Student: An arginine on one of the target's helices lies against both CDR1 and CDR3 of this nanobody. The target is a DUF1876 domain-containing protein from Saccharopolyspora, possibly just one domain of it.

Target sequence: MAATKHWTVDVYFDEDIDHTHADARLRAPVAGELHGKGAARRNPQDRSVPEIGDELAAARALFDLARRLLRTAEDEVERMTGHPARLHT

Starting nanobody: QVKLQESGGGLVQPGGSLRLSCASSVPITGLLVMGWYRQAPGKQRELVAGINAFGITNYADSVKGRFTISRDDAKNTVFLQMNSLTTEDTAVYYCNALAQLPYGTEDYWGQGTQVTVSS

Modelled complex:
Amino acid sequence: MAATKHWTVDVYFDEDIDHTHADARLRAPVAGELHGKGAARRNPQDRSVPEIGDELAAARALFDLARRLLRTAEDEVERMTGHPARLHT
Amino acid sequence: QVKLQESGGGLVQPGGSLRLSCASSVPITGLLVMGWYRQAPGKQRELVAGINAFGITNYADSVKGRFTISRDDAKNTVFLQMNSLTTEDTAVYYCNALAQLPYGTEDYWGQGTQVTVSS
């Protein structure tokens, strides 16, 4: 039977009058918590669609989280090999 | 906030063995990578051996077959067994840990332990 791993990503929102802010938090059982941040302007002239700000802020937070996770992987490779690494997706 | 304490260094004759220990103030299961570096007089610090949270290891070419890194998660300790020592292994050996923080990683270093291989 192949081993499985479980990671959790939660996205938290905080809104002010001008912006929706999102914080994406990755929790893995063997490492500390990693965060990614995103924001979107609220459209005060488009009173019908505040939920679009949530989707955009969350997407930006998730992209930021992914970029930082790749950076963490690069740091791990450097510590395992003694040489700087760049990893591509 | 992660404190690392090395022990086990000392004076040994060529061909001898030593075992270094690095005790961590936090569970090592929560650290990304632990490893040993060394620095000889007049030289740059170099990686000797690394071990990740899954037990995957790597070694510098100069120590392969002679040195073994291992971990004891219950004791929060990483070990370096050094066999077949030569005078070229004389250095200060440093323990290192790479930890995950919210927006990046951070290294923690021990104070170092001297290993001297001399007749």
């Amino acid at each position: 039977m192949a081993a499985t791993k479980h990671w959790t990503v939660d996205v938290y929102f905080d809104e002010d009058i001008d912006h929706t802010h999102a914080d994406a938090r990755l929790r893995a059982p063997v490492a500390g918590e990693l965060h990614g941040k995103g924001a979107a302007r609220r459209n005060p002239q488009d009173r019908s669609v505040p939920e679009i700000g949530d989707e955009l802020a969350a997407a930006r937070a998730l992209f930021d989280l992914a970029r930082r996770l790749l950076r963490t992987a690069e740091d791990e490779v450097e510590r395992m090999t003694g040489h700087p690494a760049r990893l591509h997706t | 906030q992660v404190k690392l304490q090395e022990s086990g260094g000392g004076l040994v004759q060529p061909g001898g063995s030593l075992r270094l220990s690095c005790a961590s103030s936090v569970p090592i299961t929560g650290l990304l990578v632990m490893g040993w570096y060394r620095q000889a007089p007049g030289k740059q610090r170099e990686l000797v051996a690394g071990i990740n949270a899954f037990g995957i290891t790597n070694y510098a070419d100069s120590v392969k077959g002679r040195f073994t890194i291992s971990r004891d998660d219950a004791k929060n300790t990483v070990f370096l067994q050094m066999n077949s020592l030569t005078t070229e292994d004389t250095a200060v050996y440093y323990c290192n840990a790479l930890a995950q923080l919210p927006y990046g990683t951070e290294d923690y270093w021990g104070q170092g332990t001297q290993v001297t291989v001399s007749s």

How does the binder sit?

Tutor: That arginine is Arg79, numbering each chain sequentially rather than by an antibody scheme. The binder covers its helix, from Arg68 to Thr81, and reaches the neighbouring strand around His35. All structures and binding effects here are computed, not measured.

Student: The first step gives the binder histidine in place of Thr29, glycine in place of Val33 and tyrosine in place of Leu98. What happens?

Tutor: Predicted binding is greatly reduced, with no reliable pose. Val33 and Leu98 both rest on the target's Glu76 and Arg79, while Thr29 is peripheral. Glycine may leave a gap and tyrosine may crowd the helix, but their effects can't be separated.

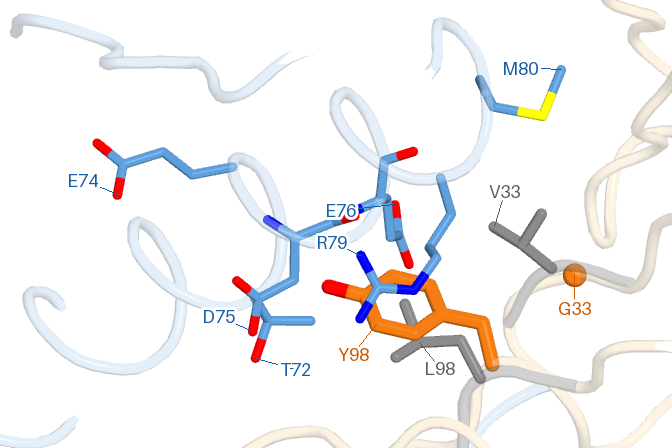
Tyrosine at 98 and glycine at 33 near target Glu76 and Arg79, with old side chains gray, new ones orange and target residues blue. In every panel, a dashed line is a polar contact in that particular model; the text follows the consensus of the predictions, so the two can differ.

Student: Back on the starting sequence, what about glycine in place of Ile56, in CDR2?

Tutor: Predicted binding is sharply reduced, and the pose becomes uncertain. Ile56 only grazes the target's Met80, so contacts don't explain this. Perhaps glycine makes the loop too flexible.

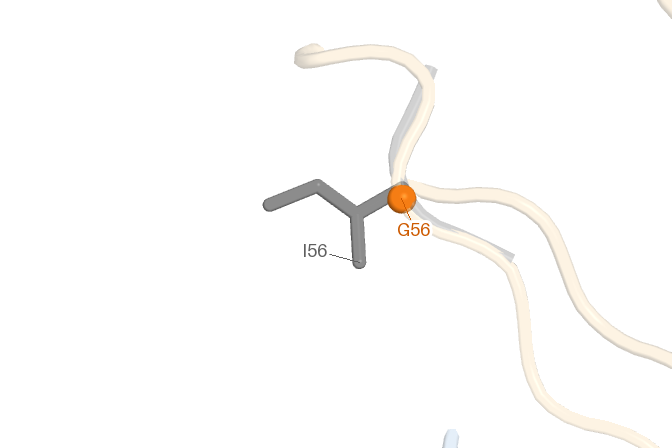
Glycine in place of binder Ile56.

Student: And proline in place of Tyr103, in CDR3?

Tutor: Again predicted binding is much reduced, leaving no dependable pose. Tyr103 lies against target His35, Lys37 and Arg68, with a backbone hydrogen bond to Arg68. Proline removes the aromatic ring and restricts the backbone, and either could matter.

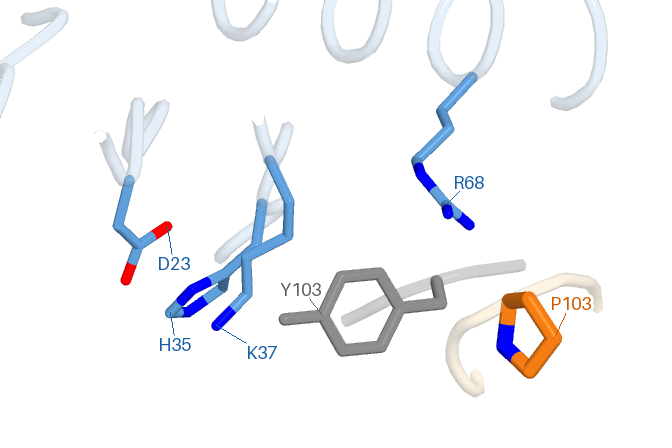
Proline in place of Tyr103, with target His35, Lys37 and Arg68.

Student: What does arginine in place of Leu32, in CDR1, do?

Tutor: Predicted binding is improved, and this becomes the working design. Leucine simply rests on the target's Glu76, whereas arginine forms a salt bridge with it and reaches Ala31 and Thr72. Pairing that negative charge probably explains the gain. Elsewhere, binder Tyr103 gains a hydrogen bond to target Asp23, while binder Gln100 loses one to Thr72.

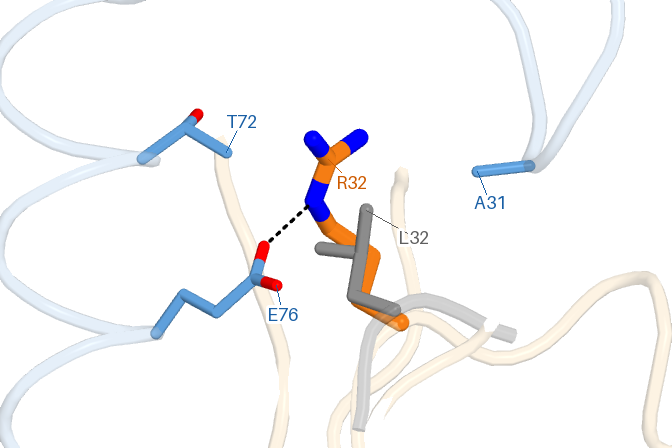
Arginine in place of Leu32, with target Ala31, Thr72 and Glu76.

Student: With Arg32 kept, how about histidine in place of Ile56?

Tutor: Predicted binding is essentially unchanged, so isoleucine stays. Histidine also just brushes the target's Met80. Given the glycine result, this position may need a side chain without being very particular about which.

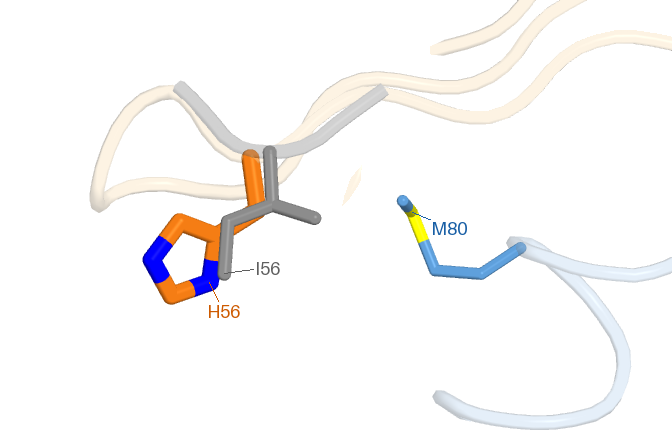
Histidine in place of Ile56, near target Met80.

Student: Next come aspartate in place of Gly30, proline in place of Ile56 and tyrosine in place of Asp107.

Tutor: Together they leave predicted binding strongly reduced and the binder without a clear placement. Tyrosine can't replace Asp107's salt bridge to target Arg79. The other positions hardly touch the target, but those mutations could distort their loops.

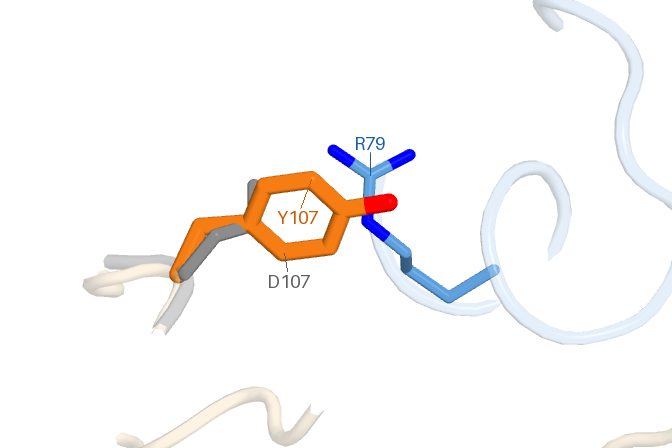
Tyrosine in place of Asp107, near target Arg79.

Student: What about leucine in place of Gly50, glutamate in place of Ile51 and proline in place of Leu101?

Tutor: Predicted binding is greatly reduced, and no convincing complex emerges. The original residues only skim the target, Gly50 and Ile51 at Met80, and Leu101 at Glu33 and Leu34. Position 51 usually points into a nanobody's core, so a charge there might disturb the fold.

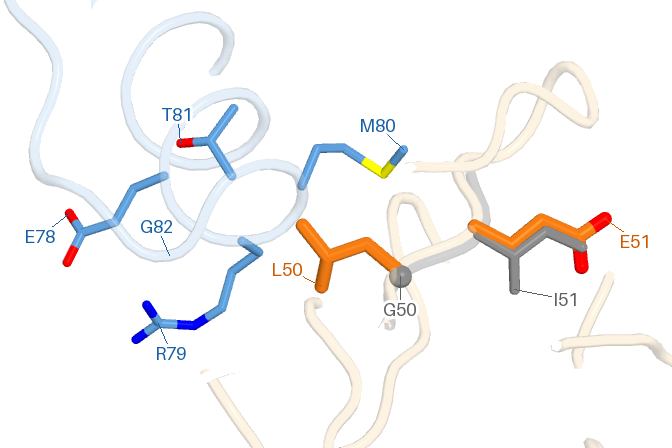
Leucine at 50 and glutamate at 51, near target Arg79, Met80 and Thr81.

Student: And aspartate in place of Asn58, in CDR2?

Tutor: That leaves predicted binding about the same, and it isn't kept. Aspartate still lies against the target's Met80 but loses asparagine's hydrogen bond to that residue's backbone, so the bond seems dispensable.

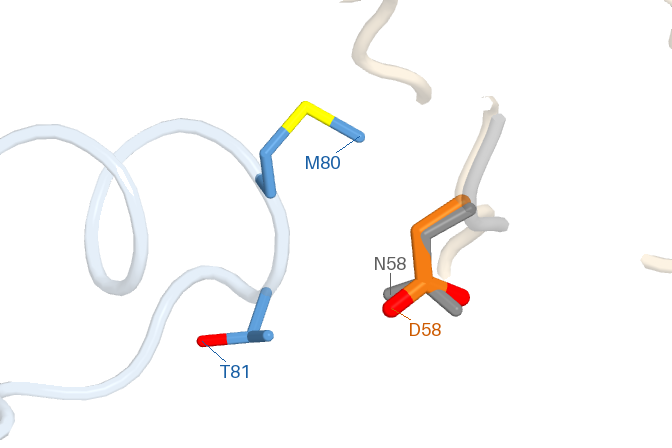
Aspartate in place of Asn58, with target Met80 and Thr81.

Student: How does serine in place of Pro102, in CDR3, fare?

Tutor: Predicted binding is practically unchanged, so proline stays. Both residues touch the target's His35 and hydrogen-bond to it backbone to backbone, which needs no particular side chain. Binder Tyr103 loses its bond to target Asp23 at little apparent cost.

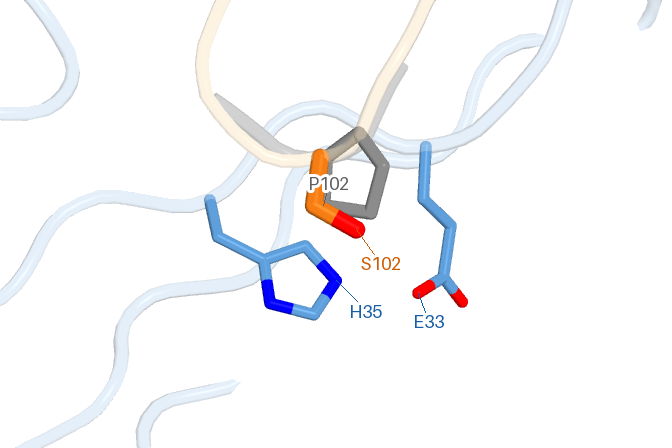
Serine in place of Pro102, with target Glu33 and His35.

Student: Now take glutamate in place of Arg32, alanine in place of Gly50 and tryptophan in place of Tyr103.

Tutor: Predicted binding is far reduced, with no trustworthy pose. Glutamate would face the like charge of target Glu76, and tryptophan might not fit tyrosine's space by His35 and Arg68. Alanine adds bulk near Met80, and no mutation can be singled out.

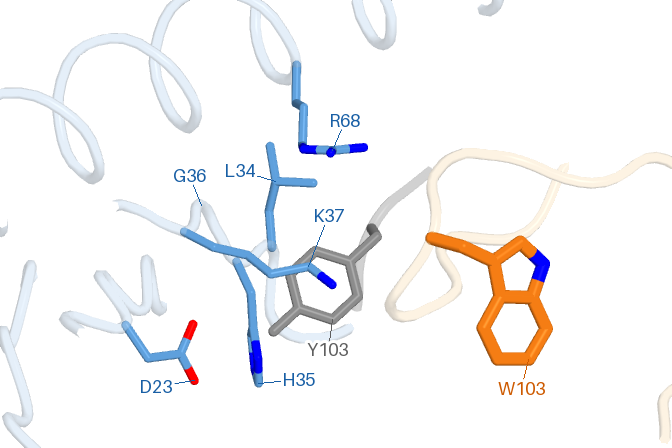
Tryptophan in place of Tyr103, near target His35, Lys37 and Arg68.

Student: What of lysine in place of Arg32, glutamine in place of Gly104 and serine in place of Asp107?

Tutor: Predicted binding is heavily reduced, and the pose is unresolved. Lysine keeps the positive charge, but serine gives up the salt bridge to target Arg79, and glutamine may strain a CDR3 bend near target Leu34. Lysine alone remains untested.

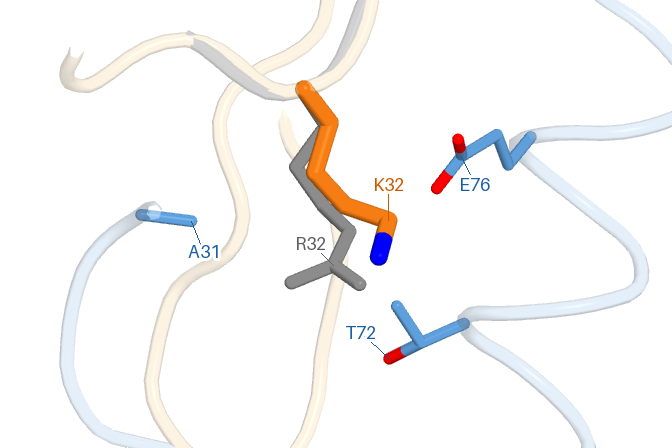
Lysine in place of Arg32, near target Ala31, Thr72 and Glu76.

Student: Then aspartate in place of Asn52, glycine in place of Asn58 and threonine in place of Pro102?

Tutor: Predicted binding is improved, and all three join the working design. Thr102 keeps the backbone bond to target His35, and threonine generally suits an extended backbone. Asp52 hardly meets the target. Gly58 gives up the hydrogen bond to Met80, while framework Leu47 gains contact with target Arg79 and Met80 and binder Val33 leaves Met80. The binder may settle differently, but the contacts don't reveal which mutation helps.

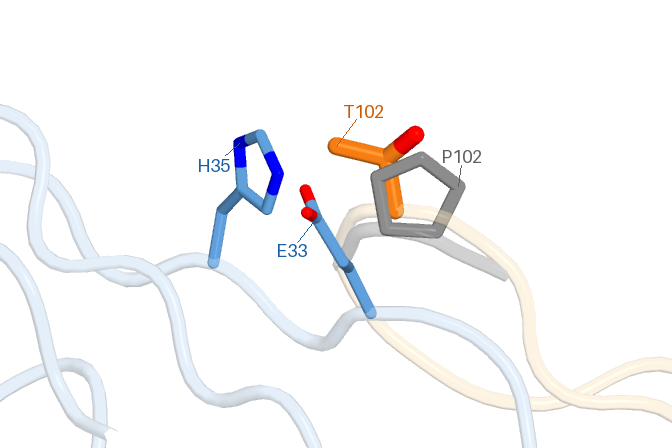
Threonine in place of Pro102, with target Glu33 and His35.

Student: On that design, what about histidine in place of Arg32, tyrosine in place of Val33 and glutamine in place of Tyr103?

Tutor: Predicted binding is severely reduced, with no credible pose. Mostly neutral histidine is a poor salt-bridge partner for target Glu76, tyrosine may be too large against the helix, and glutamine lacks the ring that lies by His35. Any of these could contribute.

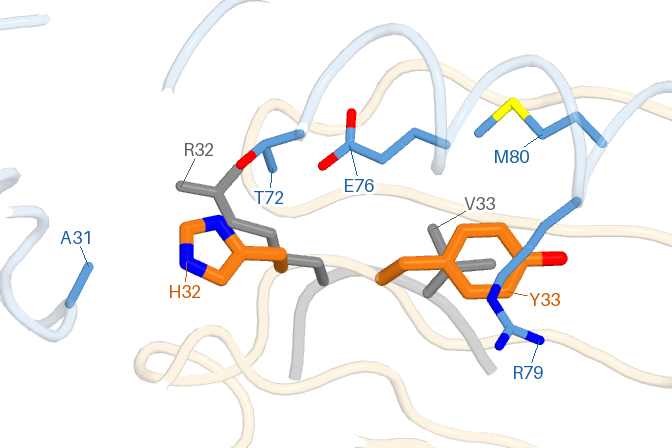
Histidine at 32 and tyrosine at 33, with target Thr72, Glu76 and Arg79.

Student: And isoleucine in place of Thr29, methionine in place of Gln100 and tryptophan in place of Thr102?

Tutor: This set leaves predicted binding much reduced and the placement uncertain. Thr29 is marginal, but Gln100 sits against target Gly32 and Leu34, and Thr102 against His35. Losing the amide or adding a large ring could upset CDR3's fit along the strand.

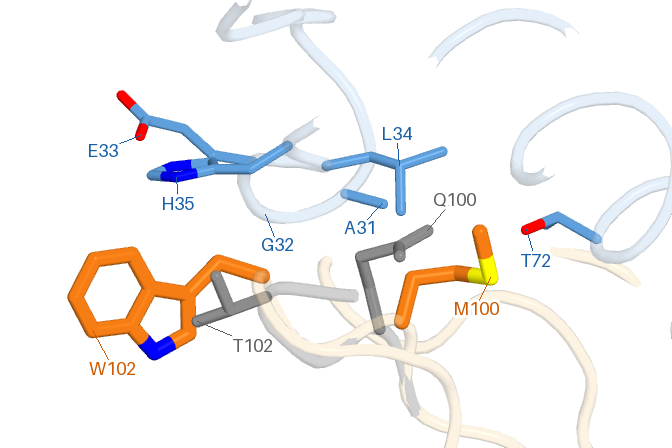
Methionine at 100 and tryptophan at 102, near target Gly32, Leu34 and His35.

Student: What follows from glutamate in place of Gly30, proline in place of Leu101 and phenylalanine in place of Tyr103?

Tutor: Predicted binding is sharply reduced, without a firm pose. Phenylalanine keeps the ring that meets target His35, so the hydroxyl can't simply be blamed. Gly30 and Leu101 make little contact, but replacing them could reshape their loops.

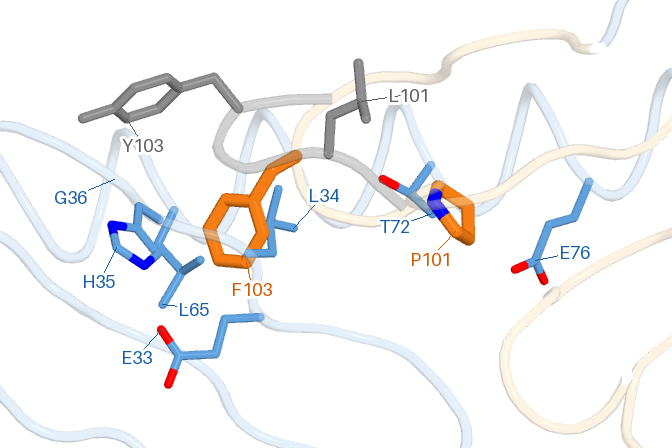
Phenylalanine at 103 and proline at 101, near target Glu33, Leu34 and His35.

Student: How about phenylalanine in place of Thr57, asparagine in place of Leu101 and glutamate in place of Asp107?

Tutor: Predicted binding is greatly reduced, and no stable placement appears. Glutamate keeps the charge, though its extra length might misalign the salt bridge to target Arg79. Thr57 and Leu101 scarcely reach the target, so the cause is unclear.

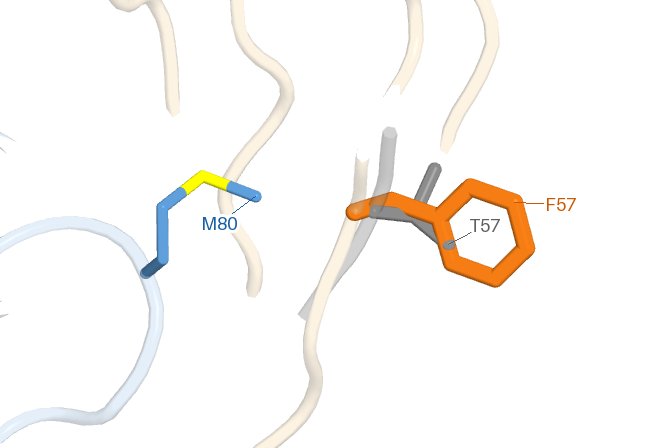
Phenylalanine in place of Thr57, near target Met80.

Student: Which design comes out best?

Tutor: The one carrying Arg32, Asp52, Gly58 and Thr102. Its predicted binding is greatly improved over the start, though the modelled interface is only moderately confident.

Final nanobody: QVKLQESGGGLVQPGGSLRLSCASSVPITGLRVMGWYRQAPGKQRELVAGIDAFGITGYADSVKGRFTISRDDAKNTVFLQMNSLTTEDTAVYYCNALAQLTYGTEDYWGQGTQVTVSS

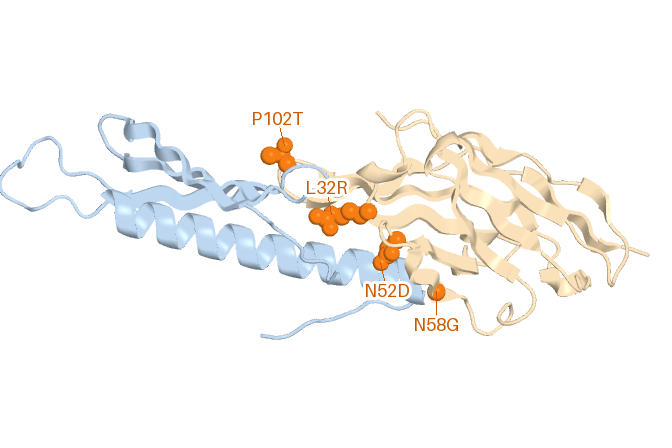
The final complex, with the target pale blue, the binder pale orange and changed side chains as orange spheres.

Student: So what does this target want from a binder?

Tutor: The predictions favor complementary charges along the helix: binder Arg32 facing target Glu76, and binder Asp107 facing Arg79. The best design surrounds these with aliphatic Val33, Leu47 and Leu98, and its Thr105 hydrogen-bonds to target Asp75. Along the strand, they favor a compact residue at 102, backbone-bonded to target His35, followed by tyrosine at 103.

They disfavor glycine at 56 and proline at 103. Replacing Val33, Leu101 or Asp107, or enlarging Gly30 or Gly50, also looks risky, though those mutations appear only in combinations. Even a residue that hardly touches the target can matter to predicted binding.